# Substitutions in a minibinder against a Crp/Fnr family regulator

The target was a Crp/Fnr family transcriptional regulator from Hyphomicrobiales.

Target sequence: MNTITGVASRTPVPCETSCASCDVRALSLCAALRQDDLSAMEQVSTVRNLAPDEILIHEGDPARRAYTLTRGMLRLSTILADGRRQITGFLMPGDFLGLADEETVSATVEAVTHSTLCAFARTDMDRLLQDHPALQARLMQFTRAALREARDGQIMLGRLAPVEKLSSFLLVMSTRMAARGLPANPVPIPMSRMDIADFLGLTVETVSRSFTKLRNQHLIRLPDAHHVDIVDRRALAAVAGIDQAQEARHSSR

Starting binder sequence: MSKKEKIKKKEKKIRRIYKNLKKLGEKYVKFIVPKGSKFREEFLKELFKELENEKKEELKEVKK

The two are predicted to dock like this:
Amino acid sequence: MNTITGVASRTPVPCETSCASCDVRALSLCAALRQDDLSAMEQVSTVRNLAPDEILIHEGDPARRAYTLTRGMLRLSTILADGRRQITGFLMPGDFLGLADEETVSATVEAVTHSTLCAFARTDMDRLLQDHPALQARLMQFTRAALREARDGQIMLGRLAPVEKLSSFLLVMSTRMAARGLPANPVPIPMSRMDIADFLGLTVETVSRSFTKLRNQHLIRLPDAHHVDIVDRRALAAVAGIDQAQEARHSSR
Amino acid sequence: MSKKEKIKKKEKKIRRIYKNLKKLGEKYVKFIVPKGSKFREEFLKELFKELENEKKEELKEVKK
């Protein structure tokens, strides 16, 4: 009998067997459903578990399923014309994977860490959308959020210095963790330096030098390979070209 | 660079960003809302209206 498996540190039940007890419901599409309607979601969903680096979807696969990430982190990638990998995003708990093309998937989806997802047939999702107008509104909210993230990404990629890109990446990761009620500092960075490089359009060597530069400036500490301690957040934001006036301008919309 | 030229450059950047966001938004709707769903056209209409309104507000702010 395994009587000590994290019982002291866990009171909520993970969303592995019931949507009613799902910890990520408030962050996901399921937030749009009343308690009575969660049974309909449970009846059409299955649970998927992924080991680190396991591929969920290959670019080119038939676009037949949608997913909600309930635990872990995923990365999205595509192969550029010259053969290089571009990582186009990282997904966190509560995020929805409805990025499939009309008939085929346009990006490979892989687990960064051990991950759990709720999976749905797209035909079942269409029926849920028809039966639940609040779900339609929630999907529109996710689309607007994804577009704002894409806008911010275009701004970030336009920066010239690798240090500015890395600083922006760390701050964005910290903010996303905080919004989910997760530890935001030290910032978890469970992806590899290669993944960060392919996301920022830099070489691994340049990413490593940028980490060293920020550490030598006493802006960050590196307690281990997968955490970054932000020592001086204001100074780091200044390096990234992000200030409170810029944040206020965006928030008023 | 003159103030007028700085404003024109910012306006050009904003117009380009929102042109790209409209293309990307259409791509996302295709990924999220399957082909043949009656919600697709309604989603696109609402999304493009919102992006146009945001663009107009950004252009007003640049002229301040």
């Amino acid at each position: 009998m395994n009587t000590i498996t994290g019982v002291a540190s866990r009171t909520p039940v993970p969303c592995e067997t019931s949507c009613a007890s799902c910890d990520v419901r408030a962050l996901s599409l399921c937030a749009a459903l009343r308690q009575d309607d969660l049974s309909a979601m449970e009846q059409v969903s299955t649970v998927r578990n992924l080991a680190p680096d396991e591929i969920l979807i290959h670019e080119g696969d038939p676009a037949r399923r949608a997913y909600t990430l309930t635990r872990g982190m995923l990365r999205l990638s595509t192969i550029l014309a010259d053969g290089r990998r571009q990582i186009t995003g990282f997904l966190m708990p509560g995020d929805f994977l409805g990025l499939a093309d009309e008939e085929t998937v346009s990006a490979t989806v892989e687990a960064v860490t051990h991950s759990t997802l709720c999976a749905f047939a797209r035909t079942d999702m269409d029926r849920l959308l028809q039966d639940h107008p609040a779900l339609q509104a929630r999907l529109m909210q996710f689309t607007r959020a994804a577009l704002r993230e894409a806008r911010d990404g275009q701004i970030m990629l336009g920066r010239l210095a690798p240090v500015e890109k890395l600083s922006s990446f760390l701050l964005v990761m910290s903010t996303r963790m905080a919004a989910r009620g997760l530890p935001a500092n030290p910032v978890p960075i469970p992806m590899s330096r290669m993944d960060i490089a392919d996301f920022l359009g830099l070489t691994v060597e340049t990413v490593s030098r940028s980490f060293t530069k920020l550490r030598n400036q006493h802006l960050i500490r590196l307690p281990d390979a997968h955490h970054v301690d932000i020592v001086d957040r204001r100074a780091l934001a200044a390096v990234a070209g992000i200030d409170q006036a810029q944040e206020a301008r965006h928030s008023s919309r | 660079m003159s103030k007028k030229e700085k404003i024109k450059k910012k306006e050009k950047k904003i117009r380009r960003i929102y042109k790209n966001l409209k293309k990307l938004g259409e791509k996302y709707v295709k990924f999220i809302v399957p082909k043949g769903s009656k919600f697709r056209e309604e989603f696109l209409k609402e999304l493009f209206k919102e992006l146009e309104n945001e663009k107009k507000e950004e252009l007003k702010e640049v002229k301040k």

All structures and binding outcomes described here were predicted computationally, and none was measured.

## Step 1: Lys13His and Glu58Asp

Against the starting design, Lys13His with Glu58Asp won on predicted binding, and both were kept. The starting binder had no reliable placement on the target. Now Asp58, in the binder's second helix, formed salt bridges with target Arg151 and Arg249, while His13, in the first helix, grazed target Gln154, Ile155 and Gly158. The charge pairing may have helped settle the binder, but neither substitution was tested alone.

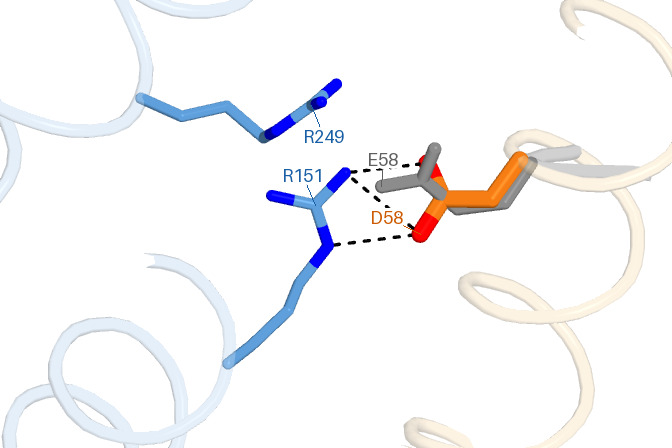
Glu58Asp near target Arg151 and Arg249, with the old binder laid onto the new pose, the old side chain gray, the new one orange and target residues blue. Only one of the repeated predictions is pictured each time, with dashes for its possible hydrogen bonds; the description keeps to bonds found in a majority of the models.

## Step 2: Leu24Phe

Leu24Phe, compared with the best design so far, produced much looser predicted binding and was dropped. Leu24, in the first helix, had packed against target Leu147; with phenylalanine, the binder could not be placed with confidence. Both side chains are hydrophobic, so the rigid ring was probably the wrong shape or size.

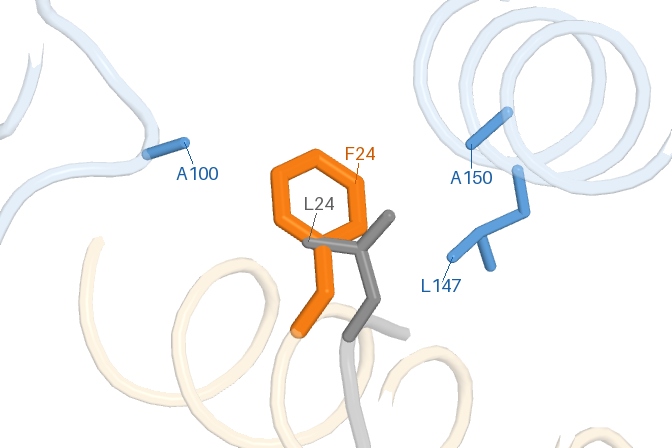
Leu24Phe with target Ala100, Leu147 and Ala150.

## Step 3: Glu61Gly

The Glu61Gly variant was predicted to bind about as well as the best design so far and was not adopted. Glu61, near the end of the second helix, had sat close to the similarly charged target Asp243. Glycine removed that pairing and made no lasting contact, suggesting that any repulsion there had cost little.

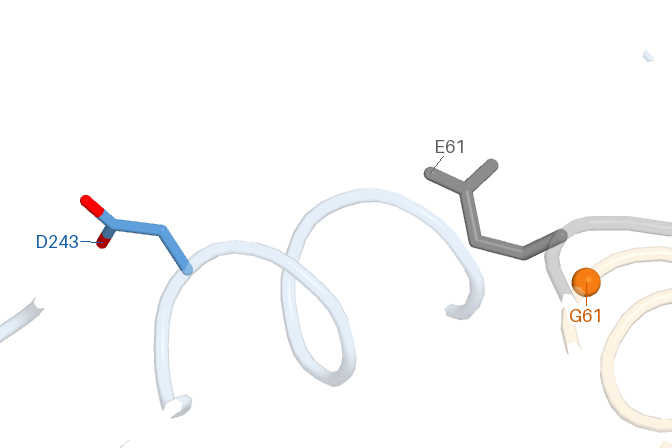
Glu61Gly with target Asp243.

## Step 4: Gly25Val and Ile32Val

Against the best design so far, Gly25Val with Ile32Val lost heavily on predicted binding, and both were discarded. In the first helix, Gly25 had just brushed target Leu147, and Ile32 had packed against target Gln136 and Leu139. The variant had no dependable pose. Valine could have crowded position 25 or fallen short at position 32; the paired change could not distinguish these explanations.

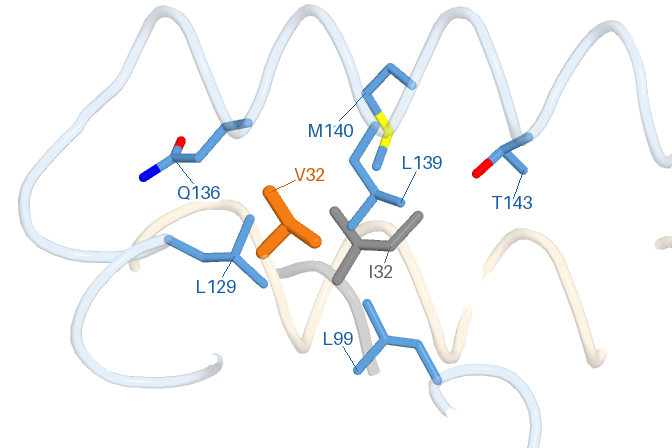
Ile32Val with target Leu99, Leu129, Gln136, Leu139, Met140 and Thr143.

## Step 5: Leu24Val and Asp58Ser

Leu24Val with Asp58Ser produced far weaker predicted binding than the best design so far, and neither was kept. Valine shortened the side chain that had rested on target Leu147, and serine removed the charge that had paired with target Arg151 and Arg249. Either change might explain why the binder's placement became uncertain.

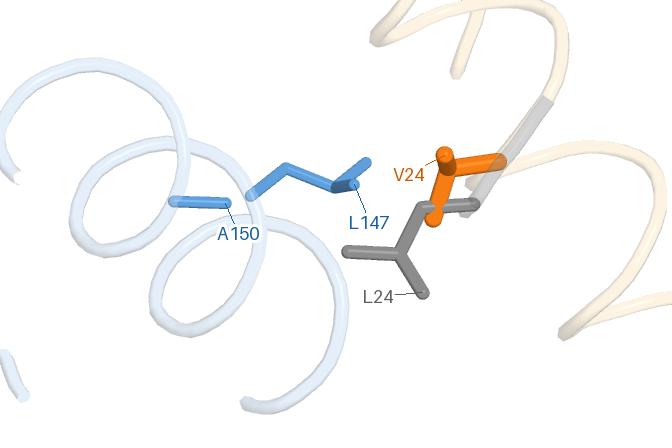
Leu24Val with target Leu147 and Ala150.

## Step 6: Leu24Gly

The Leu24Gly variant was predicted to bind much worse and was set aside. Glycine left no side chain to meet target Leu147, and no trustworthy pose emerged. Its flexible backbone also tends to destabilize helices. Since phenylalanine had fared badly too, this position seemed to need a closely matched hydrophobic shape.

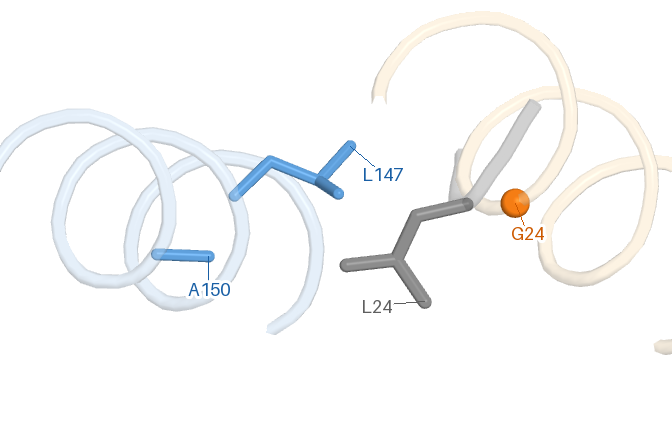
Leu24Gly with target Leu147 and Ala150.

## Step 7: Gly25Met

Against the best design so far, Gly25Met lost by a wide margin in the prediction and was dropped. Glycine had only skimmed target Leu147, and with methionine the binder had no settled position. As with the earlier valine, the likely explanation was too little room between the helix and the target.

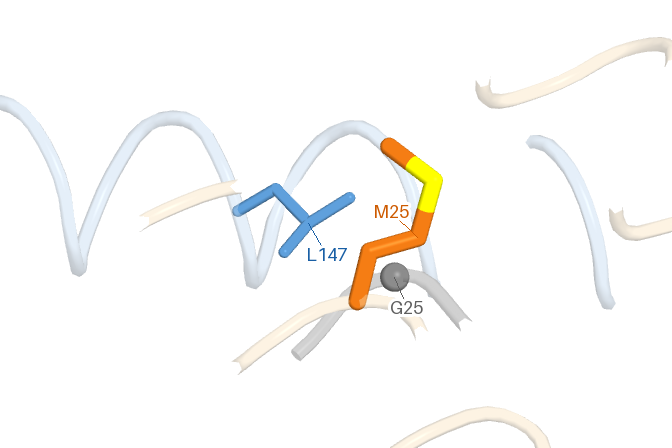
Gly25Met with target Leu147.

## Step 8: Ile17Val

Ile17Val produced tighter predicted binding, and this variant became the best design so far. Ile17, in the first helix, had packed against target Arg151, Gln154 and Ile155. Valine, one carbon smaller, retained Gln154 and Ile155 but no longer reached Arg151. Losing a contact does not itself explain a gain, though the smaller side chain may have let the helix sit more comfortably.

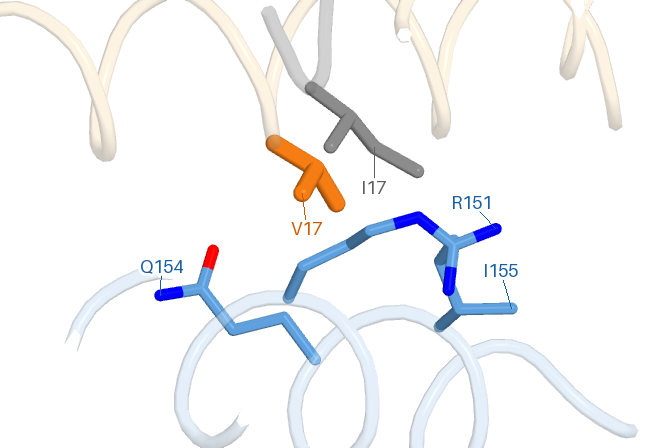
Ile17Val with target Arg151, Gln154 and Ile155.

## Step 9: Val17Thr and Phe31Tyr

The variant with Val17Thr and Phe31Tyr was predicted to bind worse, so neither was carried forward. Thr17 kept target Gln154 but lost Ile155. In the same helix, Tyr31 kept the phenylalanine's packing against target Leu99 and Arg122 and added Leu129. Each substitution introduced a hydroxyl group, which is costly to bury without a hydrogen-bond partner, so either could have been responsible.

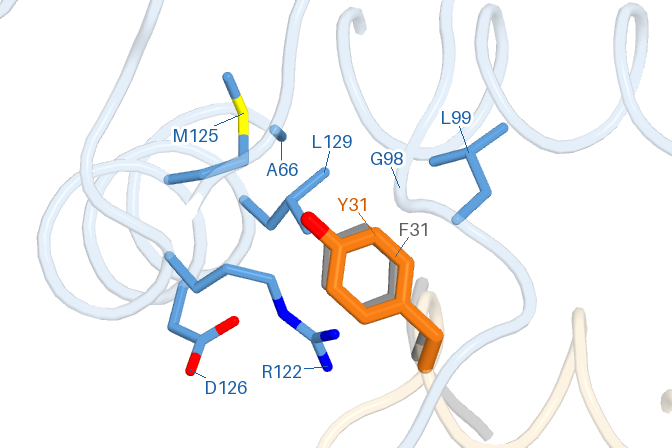
Phe31Tyr with target Ala66, Gly98, Leu99, Arg122, Met125, Asp126 and Leu129.

## Step 10: Gly25Ala and Tyr28Met

Against the best design so far, Gly25Ala with Tyr28Met won by a large margin on predicted binding, and both were kept. Ala25 packed against target Leu147, which glycine had only brushed. One helical turn along, Tyr28 had contacted target Ala100 and Thr143; Met28 retained these and added Leu99 and Ala146. Elsewhere, binder Ile32 gained target Leu99 and binder Leu47 gained target Arg144, while binder Val29 lost target Met140.

Alanine favors helices and may have filled a gap too small for valine or methionine. At position 28, flexible methionine may have followed the hydrophobic surface better than a ring. The credit belonged to the pair, since neither was tested separately.

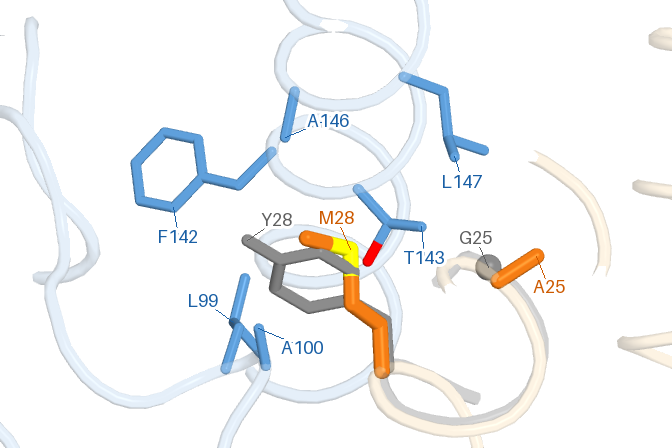
Tyr28Met and Gly25Ala with target Leu99, Ala100, Phe142, Thr143, Ala146 and Leu147.

## Step 11: Val17Ile and Leu24Ile

Val17Ile with Leu24Ile produced much looser predicted binding than the best design so far, and both were dropped. Val17 had by now been packing only against target Gln154, and isoleucine added Arg151 and Ile155. Ile24 still met target Leu147. These contacts did not explain the loss. Reversing step 8 may have contributed, as may isoleucine's branching close to the backbone at position 24.

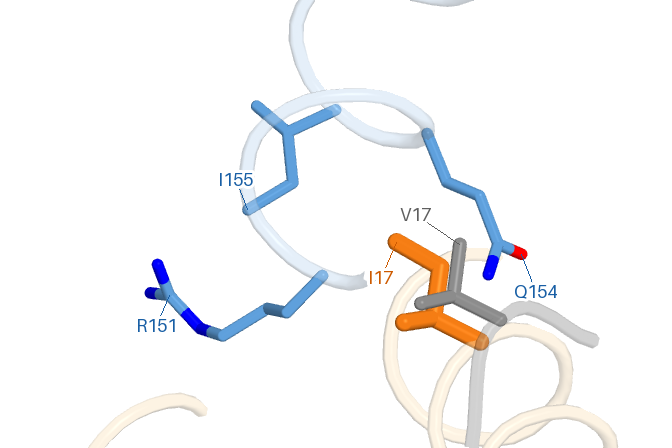
Val17Ile with target Arg151, Gln154 and Ile155.

## Step 12: Ile32Phe

The Ile32Phe variant was predicted to bind far worse and was discarded. Ile32 had packed against target Leu99, Gln136, Leu139 and Met140. Phenylalanine kept only Leu139 of these and reached Phe96 instead. Its binder neighbors were affected too: Met28 lost target Leu99 and Ala100, and Phe31 lost target Phe96. The larger ring seemed to have dislodged this stretch of helix.

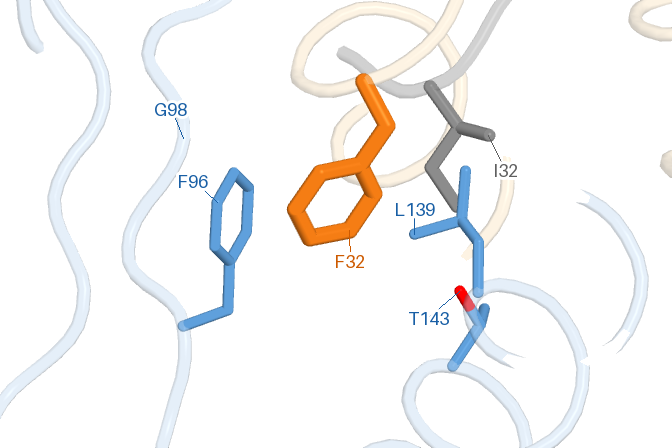
Ile32Phe with target Phe96, Gly98, Leu139 and Thr143, the old binder laid onto the new pose.

## Step 13: Phe39Asn

Against the best design so far, Phe39Asn came out ahead on predicted binding and was adopted. Phe39, in the second helix, had made no consistent target contact, whereas asparagine formed a hydrogen bond to target Gln136. Replacing an idle hydrophobic ring with an amide that had a polar partner probably accounted for the gain.

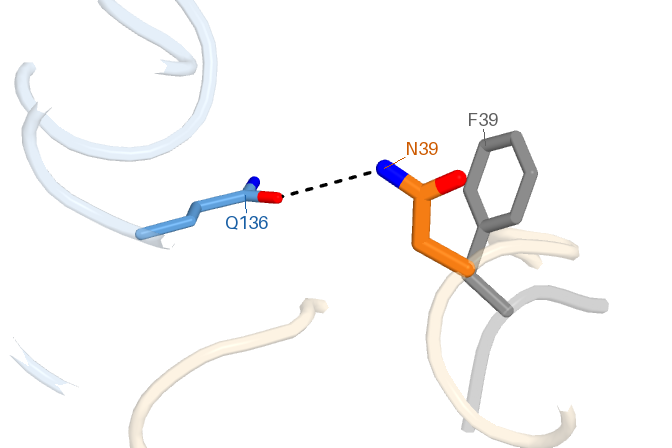
Phe39Asn with target Gln136.

## Step 14: Val62Ala

Val62Ala produced roughly equivalent predicted binding and was not retained. Val62, near the binder's C-terminus, had only lightly touched target Arg159, and alanine made no persistent contact. As at position 61, this end of the helix appeared to contribute little.

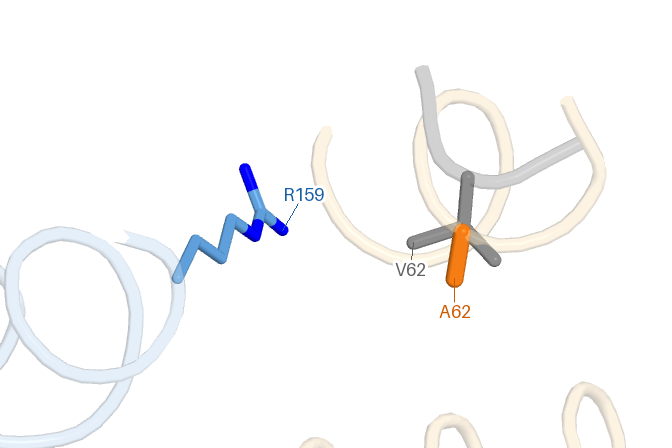
Val62Ala with target Arg159.

## Step 15: Phe31Met and Glu54Gln

The variant with Phe31Met and Glu54Gln was predicted to bind much worse, and both were dropped. Phe31 had nestled among target Ala66, Phe96, Gly98, Leu99, Arg122, Met125, Leu129 and Leu139. Met31 instead lay along the target loop from Leu99 to Glu102. In the second helix, Glu54 had made no regular contact, and Gln54 only grazed target Arg151.

The surrounding interface shifted. Binder Lys27, Met28 and Ile32 lost target Glu102, Ala100 and Leu99, respectively. Binder Tyr18 and Val29 gained packing against target Arg151 and Met140, and binder Asn20 hydrogen-bonded to target Gln154. Vacating the phenylalanine's pocket was a plausible cause, although the lost charge at position 54 could not be excluded.

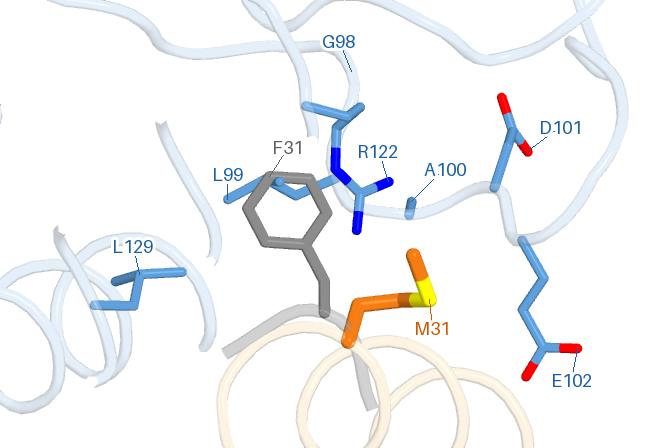
Phe31Met with target Gly98, Leu99, Ala100, Asp101, Glu102, Arg122 and Leu129.

## Step 16: Leu21Phe

Against the best design so far, Leu21Phe lost badly on predicted binding and was not kept. Leu21, in the first helix, had packed against target Leu147, Ala150 and Arg151. With phenylalanine the pose was no longer reliable, suggesting that this space could not accommodate a ring.

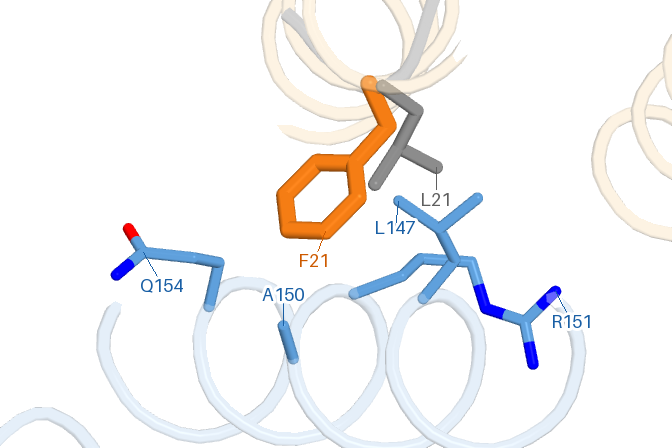
Leu21Phe with target Leu147, Ala150, Arg151 and Gln154.

## The overall best design

The best design came from step 13 and carried Lys13His, Ile17Val, Gly25Ala, Tyr28Met, Phe39Asn and Glu58Asp. Its modelled interface was confident, and its predicted binding was far better than the starting design's.

Final binder sequence: MSKKEKIKKKEKHIRRVYKNLKKLAEKMVKFIVPKGSKNREEFLKELFKELENEKKEDLKEVKK

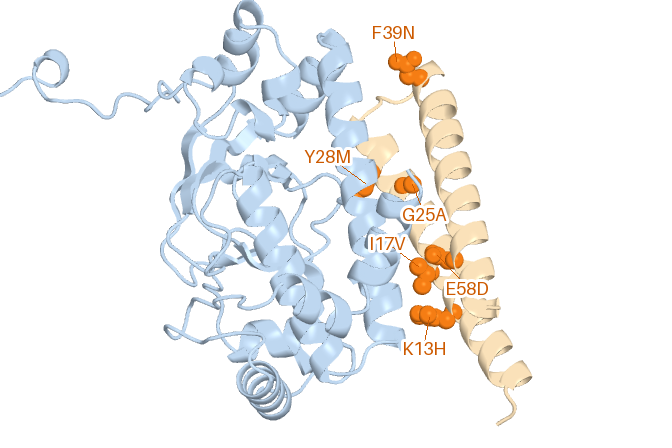
The whole final complex, with the target pale blue, the binder pale orange and side chains that differ from the start as orange spheres.

## What this target wants from a binder

The predictions favored a closely fitted hydrophobic face on the binder's first helix. Leu21, Leu24 and Ala25 gathered around target Leu147, while Met28, Phe31 and Ile32 met target Leu99 and the nearby helices. The preferred side chains were leucine at 21 and 24, something small at 17 (valine) and 25 (alanine), flexible methionine at 28, a phenyl ring at 31 and isoleucine at 32. The evidence for Ala25, Met28 and Phe31 came from paired substitutions. On the second helix, Phe43 and Leu47 packed against target Met140, though neither was varied.

Around this core, the models favored complementary polar groups. Binder Asn39 hydrogen-bonded to target Gln136, and binder His13 to the backbone of target Gln154. Salt bridges joined binder Asp58 to target Arg151, binder Glu46 and Glu50 to target Arg144, and binder Lys30 to target Glu102. Of these, only Asn39 was tested alone.

The predictions argued against phenylalanine at binder positions 21, 24 and 32, glycine at 24 and bulk at 25, and more tentatively against hydroxyl groups at 17 and 31. Trimming positions 61 and 62 made little difference. Throughout, a matching shape appeared to matter more than a larger side chain or extra contacts.